# Side-chain changes in a nanobody against a RidA family protein

This site on a RidA family protein asks a binder to cover aromatic and aliphatic surface while also satisfying the charged side chains scattered through it. Arginines and carboxylates both lie there, and much of the site is made of loops whose backbone offers hydrogen-bonding groups. The binder is a nanobody (VHH) that meets the site with all three CDR loops. Every complex described here is a computed model, and every outcome is a prediction drawn from such models, not a measurement.

Target sequence: MPDDERVKALFTEWGFSDAVVTGDTVYLSGVVAALRPGETDLKLAYTRAMDRLGIILGRAGVTWDDVVEMTTYHTDIPGQMPTFKEVKHLYVKAPFPAWTAIGITRLVPDNGITEIKLVAKLPKKKDGSGTP

Starting nanobody: EVQLVESGGGLVQAGGFLRLSCELRGSTLSYYPVAWFRQAPGKEREFVAGMDYLTYYAEFVKGRFTISRDNAKSTVYLQMSSLKPEDTAIYFCARIFPQTDVEDEGAAEYWGRGTQVTVSS

This is the structural model for those sequences.
Amino acid sequence: MPDDERVKALFTEWGFSDAVVTGDTVYLSGVVAALRPGETDLKLAYTRAMDRLGIILGRAGVTWDDVVEMTTYHTDIPGQMPTFKEVKHLYVKAPFPAWTAIGITRLVPDNGITEIKLVAKLPKKKDGSGTP
Amino acid sequence: EVQLVESGGGLVQAGGFLRLSCELRGSTLSYYPVAWFRQAPGKEREFVAGMDYLTYYAEFVKGRFTISRDNAKSTVYLQMSSLKPEDTAIYFCARIFPQTDVEDEGAAEYWGRGTQVTVSS
């Protein structure tokens, strides 16, 4: 089970980590998808956020296939959900994690459209012997 | 109080070099995303270079500038080479709210006051 300071990037002033590994469970802090100035294509914002989540998952020794729960917070579900689902499908495959999506007023960054929070489980380590 | 303090700007001839520094005071730089932006007179502020887990560069500076950080000194650097007159601007450093897009100035928590870079022909 990896316990690597790079996985536990500490944001001391705000008081949180990018991920916390405890037992076989990895709790990721939310990542915010946001539009850049002048950008209107939601797919670009979502792709950047999902790629960042992939980096954090990888640092924790897991992949998208190890994600068991996804929670998403959207500033405009009707306007955003079709595109979010399209992009999510590129990263999240069957068997699917539990997913909750909620509408919210705003995110910490003013230009945030969706925040994505994941929980993953470390794969059971094959000890090289195949012993159960 | 948290402050970002830029230094290292100045006047340099085209083709020259400068190293900008940005010291974070009153907090730690740690793993926070950091970025350099610039603003030329009469123009919008624009992203130059940033870093989180990776490094990012605007197309117009790719290959000429290098961003780095020294967490022990809570300092971010921008090494600038092959400077051109069009690089003339006020350069700002920013610490970006974590878990967001490092190129997004709308996510900046703290801004420095900027340091002037002037590149003459």
């Amino acid at each position: 089970m990896p316990d690597d300071e790079r996985v536990k990037a500490l944001f001391t002033e705000w008081g949180f980590s990018d991920a916390v590994v405890t037992g076989d469970t990895v709790y990721l802090s939310g990542v915010v998808a946001a539009l850049r100035p002048g950008e209107t294509d939601l797919k670009l914002a979502y792709t950047r956020a999902m790629d960042r989540l992939g980096i954090i998952l990888g640092r924790a020794g897991v992949t998208w296939d190890d994600v068991v729960e996804m929670t998403t917070y959207h500033t405009d579900i009707p306007g955003q959900m079709p595109t979010f689902k399209e992009v999510k499908h590129l990263y999240v495959k069957a068997p699917f994690p539990a997913w909750t999506a909620i509408g919210i007023t705003r995110l910490v960054p003013d230009n945030g459209i969706t925040e994505i929070k994941l929980v993953a489980k470390l794969p059971k380590k094959k000890d090289g012997s195949g012993t159960p | 109080e948290v402050q970002l303090v830029e230094s290292g700007g100045g006047l340099v001839q085209a083709g020259g070099f400068l190293r900008l520094s940005c010291e974070l005071r009153g907090s730690t730089l740690s793993y926070y995303p950091v970025a350099w932006f610039r603003q030329a007179p009469g123009k919008e502020r624009e992203f130059v270079a940033g870093m989180d887990y990776l490094t990012y560069y605007a197309e117009f500076v790719k290959g000429r500038f290098t961003i780095s950080r020294d967490n022990a000194k809570s300092t971010v650097y921008l090494q600038m080479s092959s400077l051109k007159p069009e690089d003339t601007a006020i350069y700002f450093c920013a610490r970006i709210f974590p878990q967001t897009d490092v190129e997004d100035e709308g996510a900046a928590e703290y801004w420095g006051r900027g340091t002037q870079v002037t590149v003459s022909s």

Numbering is sequential along each chain and follows no antibody scheme. Each mutant is made from, and compared with, the working design, meaning the best design up to that point. All changes are in the binder.

## CDR3 at the target's aromatic loop and R36

The mutant F97→R/E109→D alters two neighbours of target W14. Binder F97 rests against target W14, V108 and P109, while binder E109 touches and hydrogen-bonds to W14, close to the like charge of target E13. Predicted binding is greatly reduced. The mutant has no reliable placement on the target. Putting a charge into a nonpolar contact is a plausible cause, although the shorter acid at 109 may also contribute.

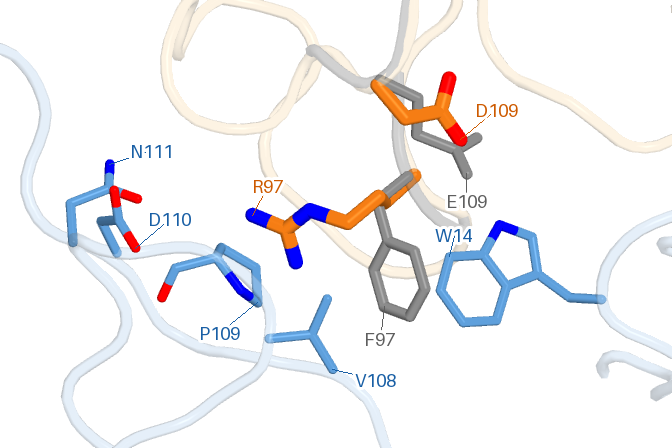
F97→R/E109→D laid onto the working design's pose, with old side chains in gray, new ones in orange, and target residues including W14, V108 and P109 in blue. The close-ups each come from a single predicted structure, whose polar contacts are dashed; only those that persist from model to model count as bonds in the text.

P98→L replaces a proline that sits against target F11 and F16. The mutant comes out far behind in the prediction. Its position is too uncertain for contacts to be read, but proline's compact ring and restricted backbone may be what fits CDR3 to these aromatic residues.

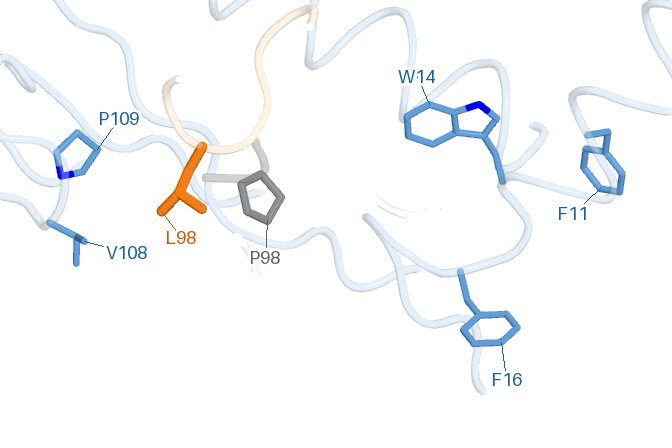
P98→L beside target F11, W14 and F16.

P98→M/Y110→N puts a flexible chain at the same position and replaces a tyrosine that touches and hydrogen-bonds to target E13. It scores far below the working design, again without a dependable model of the complex. This fits a need for proline, though the loss of the tyrosine cannot be judged separately.

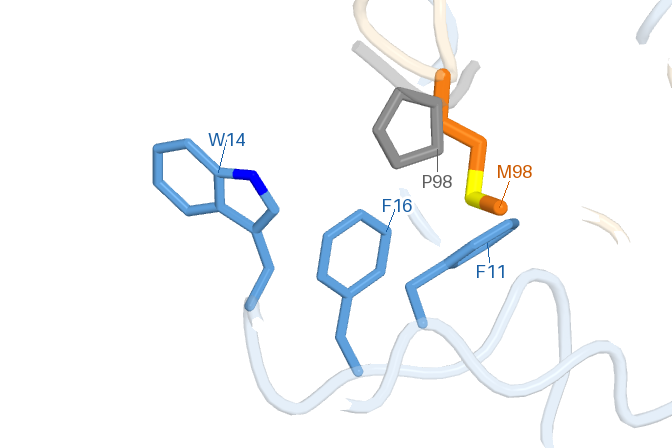
P98→M laid onto the working design's pose, near target F11, W14 and F16.

In E103→Q/G106→S, the original glutamate forms a salt bridge with target R36, and the glycine only grazes target P109, D110 and N111. Predicted binding is improved, and both changes are carried forward. Binder Q103 stays against R36 with a hydrogen bond, and S106 gains a hydrogen bond to target N111. A neutral partner thus appears sufficient here, perhaps because binder D101 also pairs with R36, but either change could account for the gain.

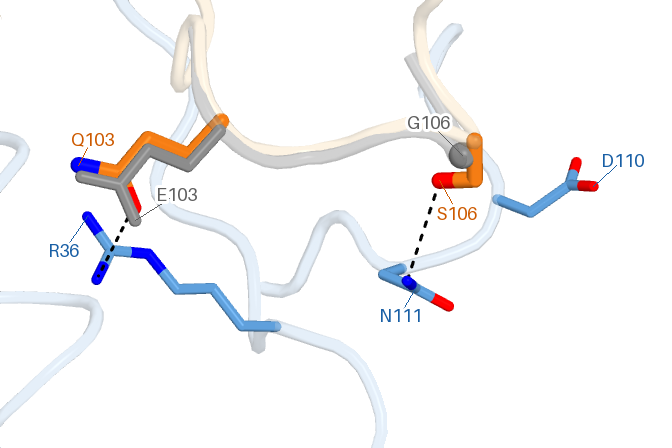
E103→Q/G106→S with target R36, D110 and N111.

## CDR1 along target A9 to W14

Y32→K/Y56→W replaces two tyrosines. Binder Y32 lies against target F11 and W14 and hydrogen-bonds to the backbone of E13 and W14, whereas Y56 in CDR2 hardly reaches target R52. The pair comes out far behind in the prediction, with no trustworthy pose. Losing the well-connected Y32 is the likelier cause, although added bulk at 56 is not ruled out.

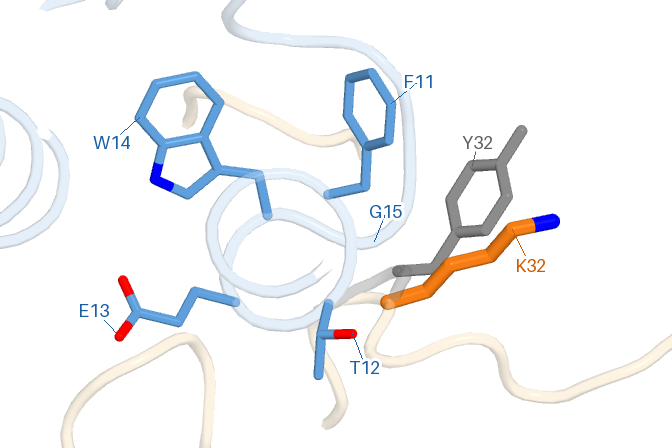
Y32→K beside the target stretch from F11 to G15.

Y32→W alone offers that same target loop a larger aromatic ring. Predicted binding is sharply reduced, and the placement of the nanobody is uncertain. Aromatic character seems insufficient, so the position probably depends on tyrosine's size, its hydroxyl, or both.

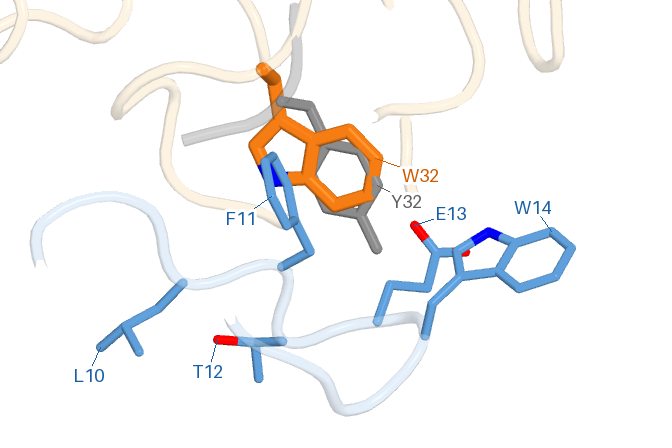
Y32→W beside target L10 to W14.

Y31→N changes the adjacent tyrosine, which leans on target A9 and L10. Predicted binding is essentially unchanged, and the working design keeps Y31. In the mutant, N31 touches target A9 and F11 and hydrogen-bonds to the L10 backbone, while binder S27 gains a hydrogen bond to target E13. These contacts may make up for the missing ring.

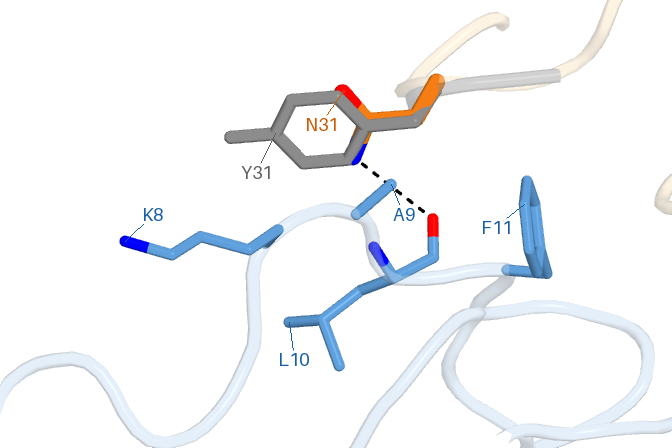
Y31→N with target K8, A9, L10 and F11.

## The target surface around V31 and F11

Q99→M replaces a CDR3 glutamine that contacts target F11, D18 and V31 and hydrogen-bonds to the backbone of target S29. Its main chain also pairs with that of target V32. The mutant scores above the working design and takes its place. M99 gives up the S29 hydrogen bond but keeps the other contacts and adds packing against target S29, G30 and I56. A flexible, nonpolar chain probably fills this space better than an amide. Elsewhere, binder S27 bonds to target E13, and binder S106 shifts from target N111 to D110.

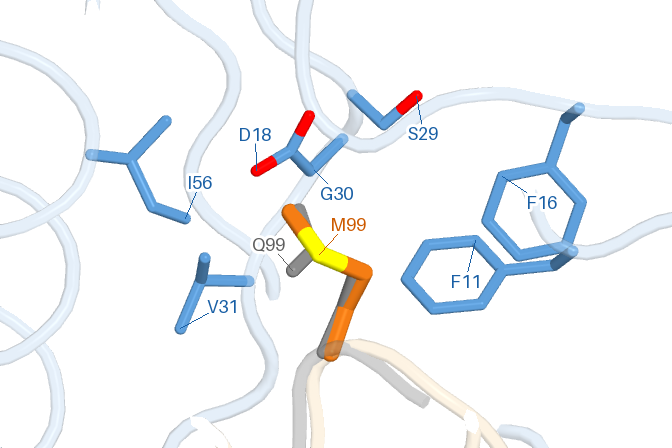
Q99→M among target F11, D18, S29, G30, V31 and I56.

Y31→H puts a smaller ring where tyrosine now touches target A9, L10 and F11. The mutant comes out about level in the prediction and is not kept. Histidine reaches the same residues, which suggests that the tyrosine hydroxyl adds little here.

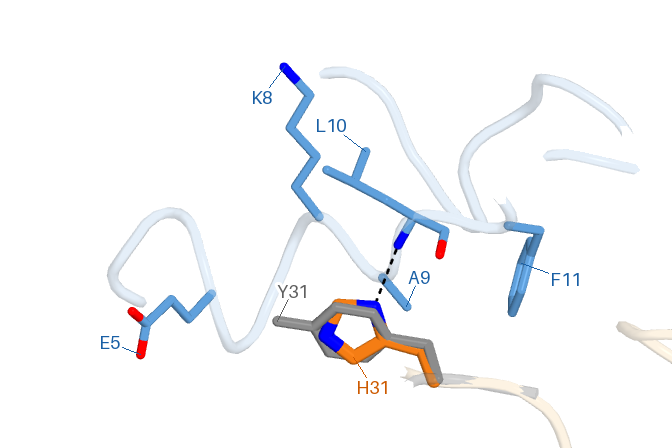
Y31→H near target A9, L10 and F11.

## Charge pairs with target E13 and the arginines

In T28→D/R95→H, the CDR1 threonine merely brushes target T12, while the CDR3 arginine makes a salt bridge with target E13. This mutant scores far below the working design. D28 only skims target L10, H95 finds no lasting partner, and binder S27 and Y32 lose their hydrogen bonds to E13. The broken salt bridge is a likely reason, though a new carboxylate near this acidic part of the target may add to the cost.

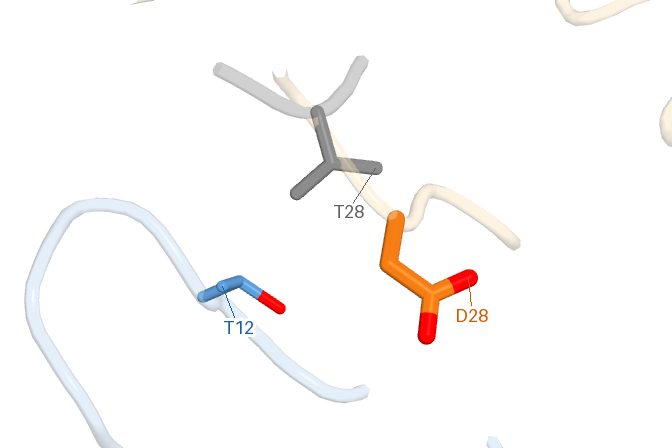
T28→D near target T12.

L54→I/D101→T alters a CDR2 leucine that touches target I55 and a CDR3 aspartate that bridges target R36 and R48. Predicted binding is greatly reduced, and no reliable complex emerges. Threonine cannot supply the charge that complements these arginines, which may explain the result, but the different branching at 54 could matter too.

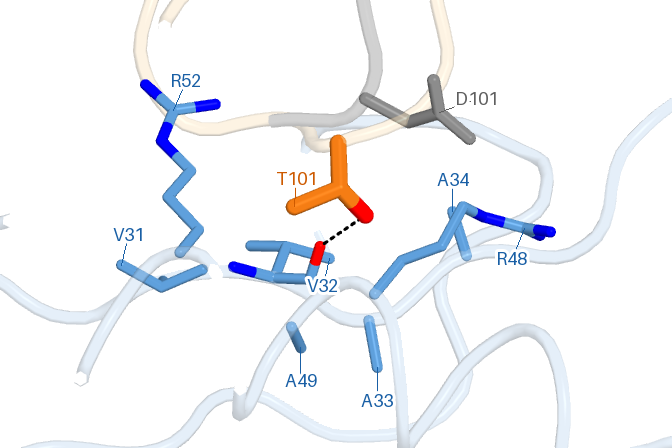
D101→T with target V32, A34, R48 and R52.

S27→I/D52→A replaces a serine hydrogen-bonded to target E13 and an aspartate paired with target R52. The mutant comes out behind in the prediction. I27 rests against E13, which now bonds to binder T28, and A52 makes no consistent contact. Binder Y32, M99 and D104 also lose interactions. The missing salt bridge plausibly contributes, although its effect is not isolated.

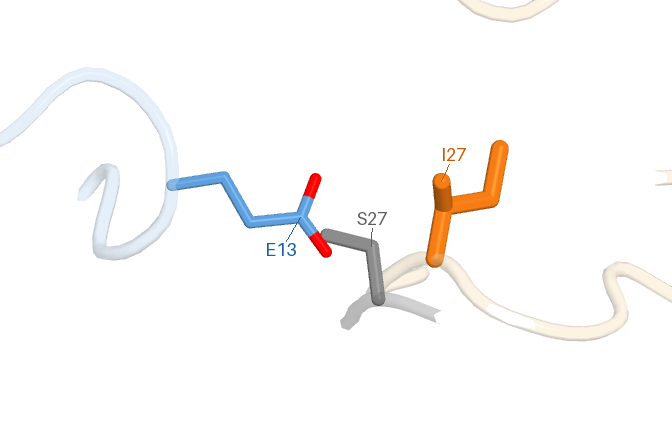
S27→I beside target E13.

D52→E/D104→N lengthens the acid facing target R52 and neutralizes an aspartate that hydrogen-bonds to target N111. The mutant comes out ahead in the prediction and becomes the working design. E52 keeps the salt bridge, while N104 bonds to the backbone of target L35 and lies against R36. Binder T100 gains a hydrogen bond to the target V32 backbone, and binder S106 leaves target D110. The benefit could come from longer reach at 52, from a resettled CDR3, or from both.

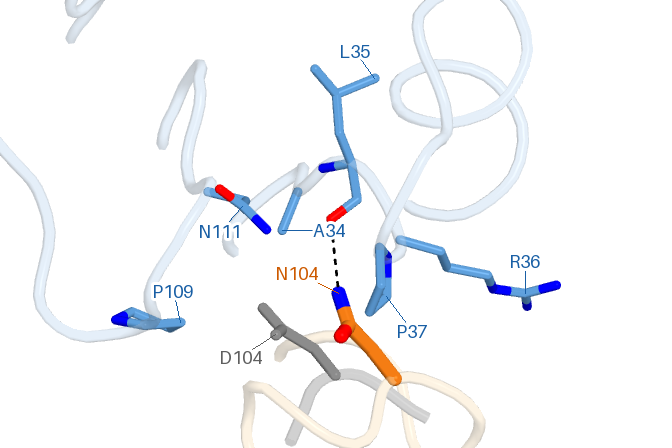
D104→N with target L35, R36, P37 and N111.

Y31→M/D101→S replaces the tyrosine, now against target A9 and F11, and the aspartate between target R36 and R48. It scores far below the working design. M31 preserves the tyrosine's contacts, but S101 forms neither salt bridge and scarcely meets the target. Nearby, binder T100 loses its packing against target V32, and binder N104 its bond to target L35. The contacts point toward position 101, without clearing the methionine.

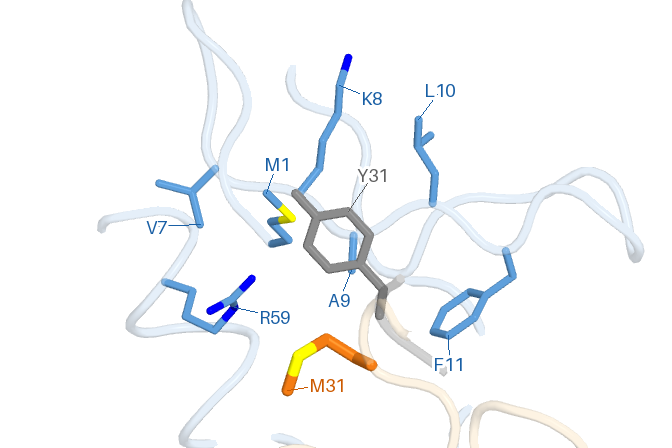
Y31→M near target A9, L10, F11 and R59.

## Packing at target A9, V32 and the I55 helix

Y31→L, made alone, sets a branched aliphatic chain where tyrosine meets target A9 and F11. Predicted binding is strongly reduced. L31 retains only A9, and in CDR3, N104 moves from target L35 and R36 to N111. Asparagine and histidine both reach F11 in their mutants, so losing it may matter, but the local contacts do not fully explain so large a drop.

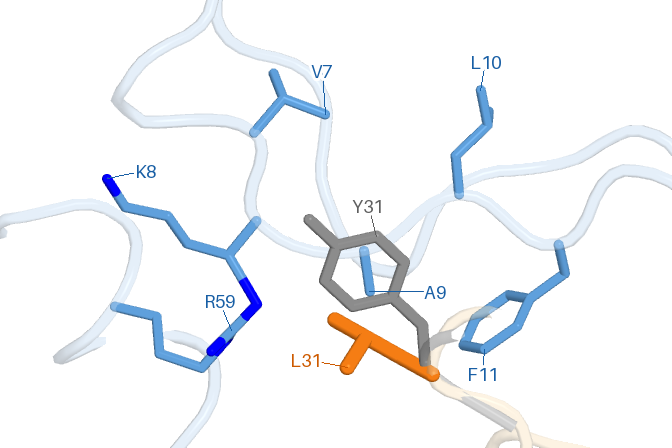
Y31→L with target V7 to F11 and R59.

L54→W/M99→S enlarges the leucine on target I55 and shortens the methionine lodged among target F11, F16, D18, S29 to V31, and I56. The mutant comes out far behind in the prediction and cannot be placed with confidence. Serine would probably leave much of the methionine's space empty, and tryptophan may crowd the helix.

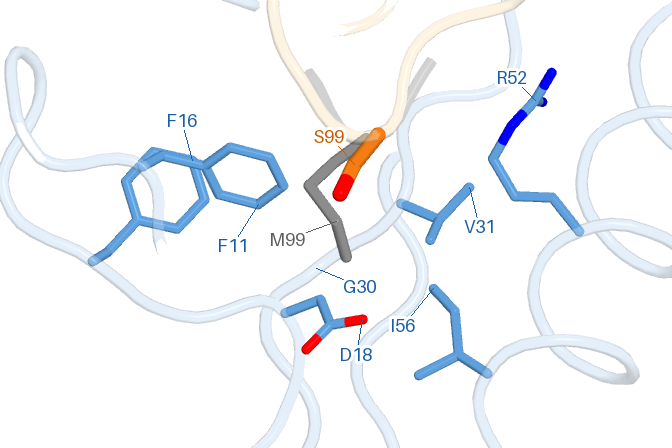
M99→S laid onto the working design's pose, among target F11, F16, D18, V31 and I56.

L54→M/T100→I changes the same leucine together with a threonine that touches target V32 and P109 and hydrogen-bonds to the V32 backbone. Predicted binding is greatly reduced. M54 still meets target I55. I100 keeps its contact with P109 and its main-chain bond to target R52, but trades V32 for target A34. Loss of the threonine hydroxyl is a reasonable explanation, though the two changes are not separated.

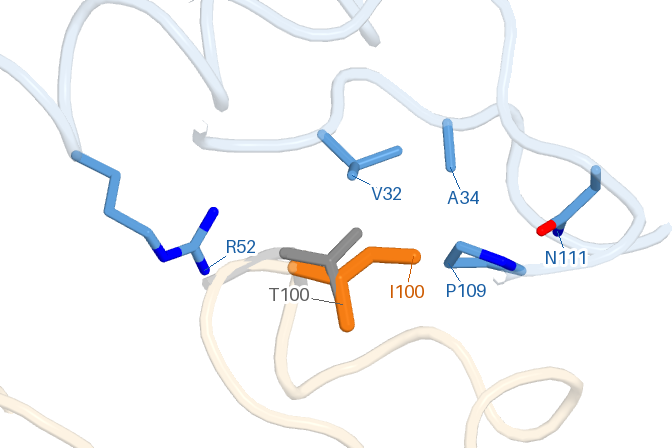
T100→I with target V32, A34, R52 and P109.

In Y53→H/Y56→A, binder Y53 hydrogen-bonds to target D18 and lies across target I55, I56 and R59, while binder Y56 has only a glancing contact with I55. The mutant scores far below the working design. H53 touches and bonds to R59 alone, A56 has no stable contact, and binder L54 comes away from I55. Histidine seems too short to span the helix and D18, and removing the ring at 56 may also loosen CDR2.

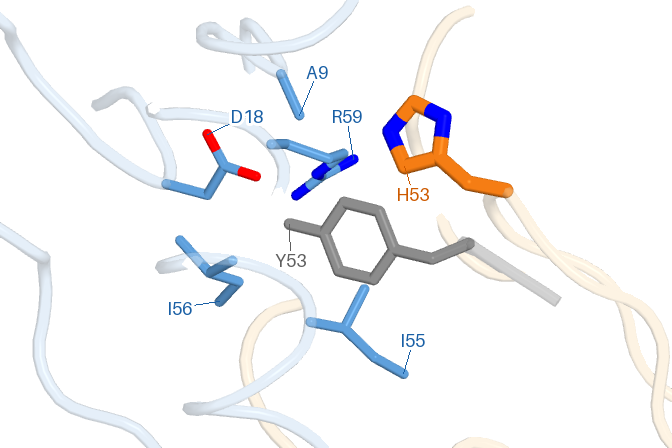
Y53→H with target D18, I55, I56 and R59.

## The whole interface

The best design overall carries D52→E/Q99→M/E103→Q/D104→N/G106→S. It comes out far ahead of the starting nanobody in the prediction, and its interface is modelled with moderate confidence.

Final nanobody: EVQLVESGGGLVQAGGFLRLSCELRGSTLSYYPVAWFRQAPGKEREFVAGMEYLTYYAEFVKGRFTISRDNAKSTVYLQMSSLKPEDTAIYFCARIFPMTDVQNESAAEYWGRGTQVTVSS

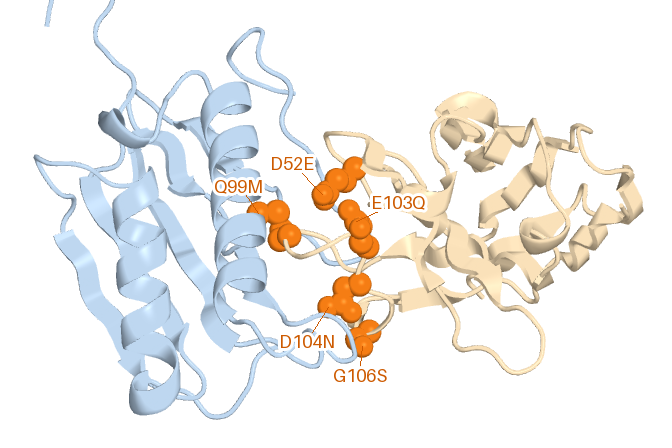
The final complex, with the target in pale blue, the binder in pale orange and the side chains that differ from the start as orange spheres.

The predictions favor a closely fitted core, with binder Y32, F97 and P98 against the target's F11, W14 and F16. Next to them, position 99 favors a long, flexible nonpolar chain, and methionine there is the only improvement traced to a single change. A small hydroxyl-bearing residue at 100 and a tyrosine at 53 also appear suited to their sites, on the evidence of paired changes.

Around this core, the favored designs keep binder R95 opposite target E13, D101 between target R36 and R48, and an acid at 52 facing target R52. Neutral polar side chains serve at binder 103, 104 and 106, and position 31 accepts tyrosine, histidine or asparagine in the backgrounds tried. The predictions argue most directly against leucine at 31 or 98 and tryptophan at 32. Less directly, they argue against placing a positive charge at 32 or 97, shrinking 53 or 99, and removing the charges at 52, 95 and 101.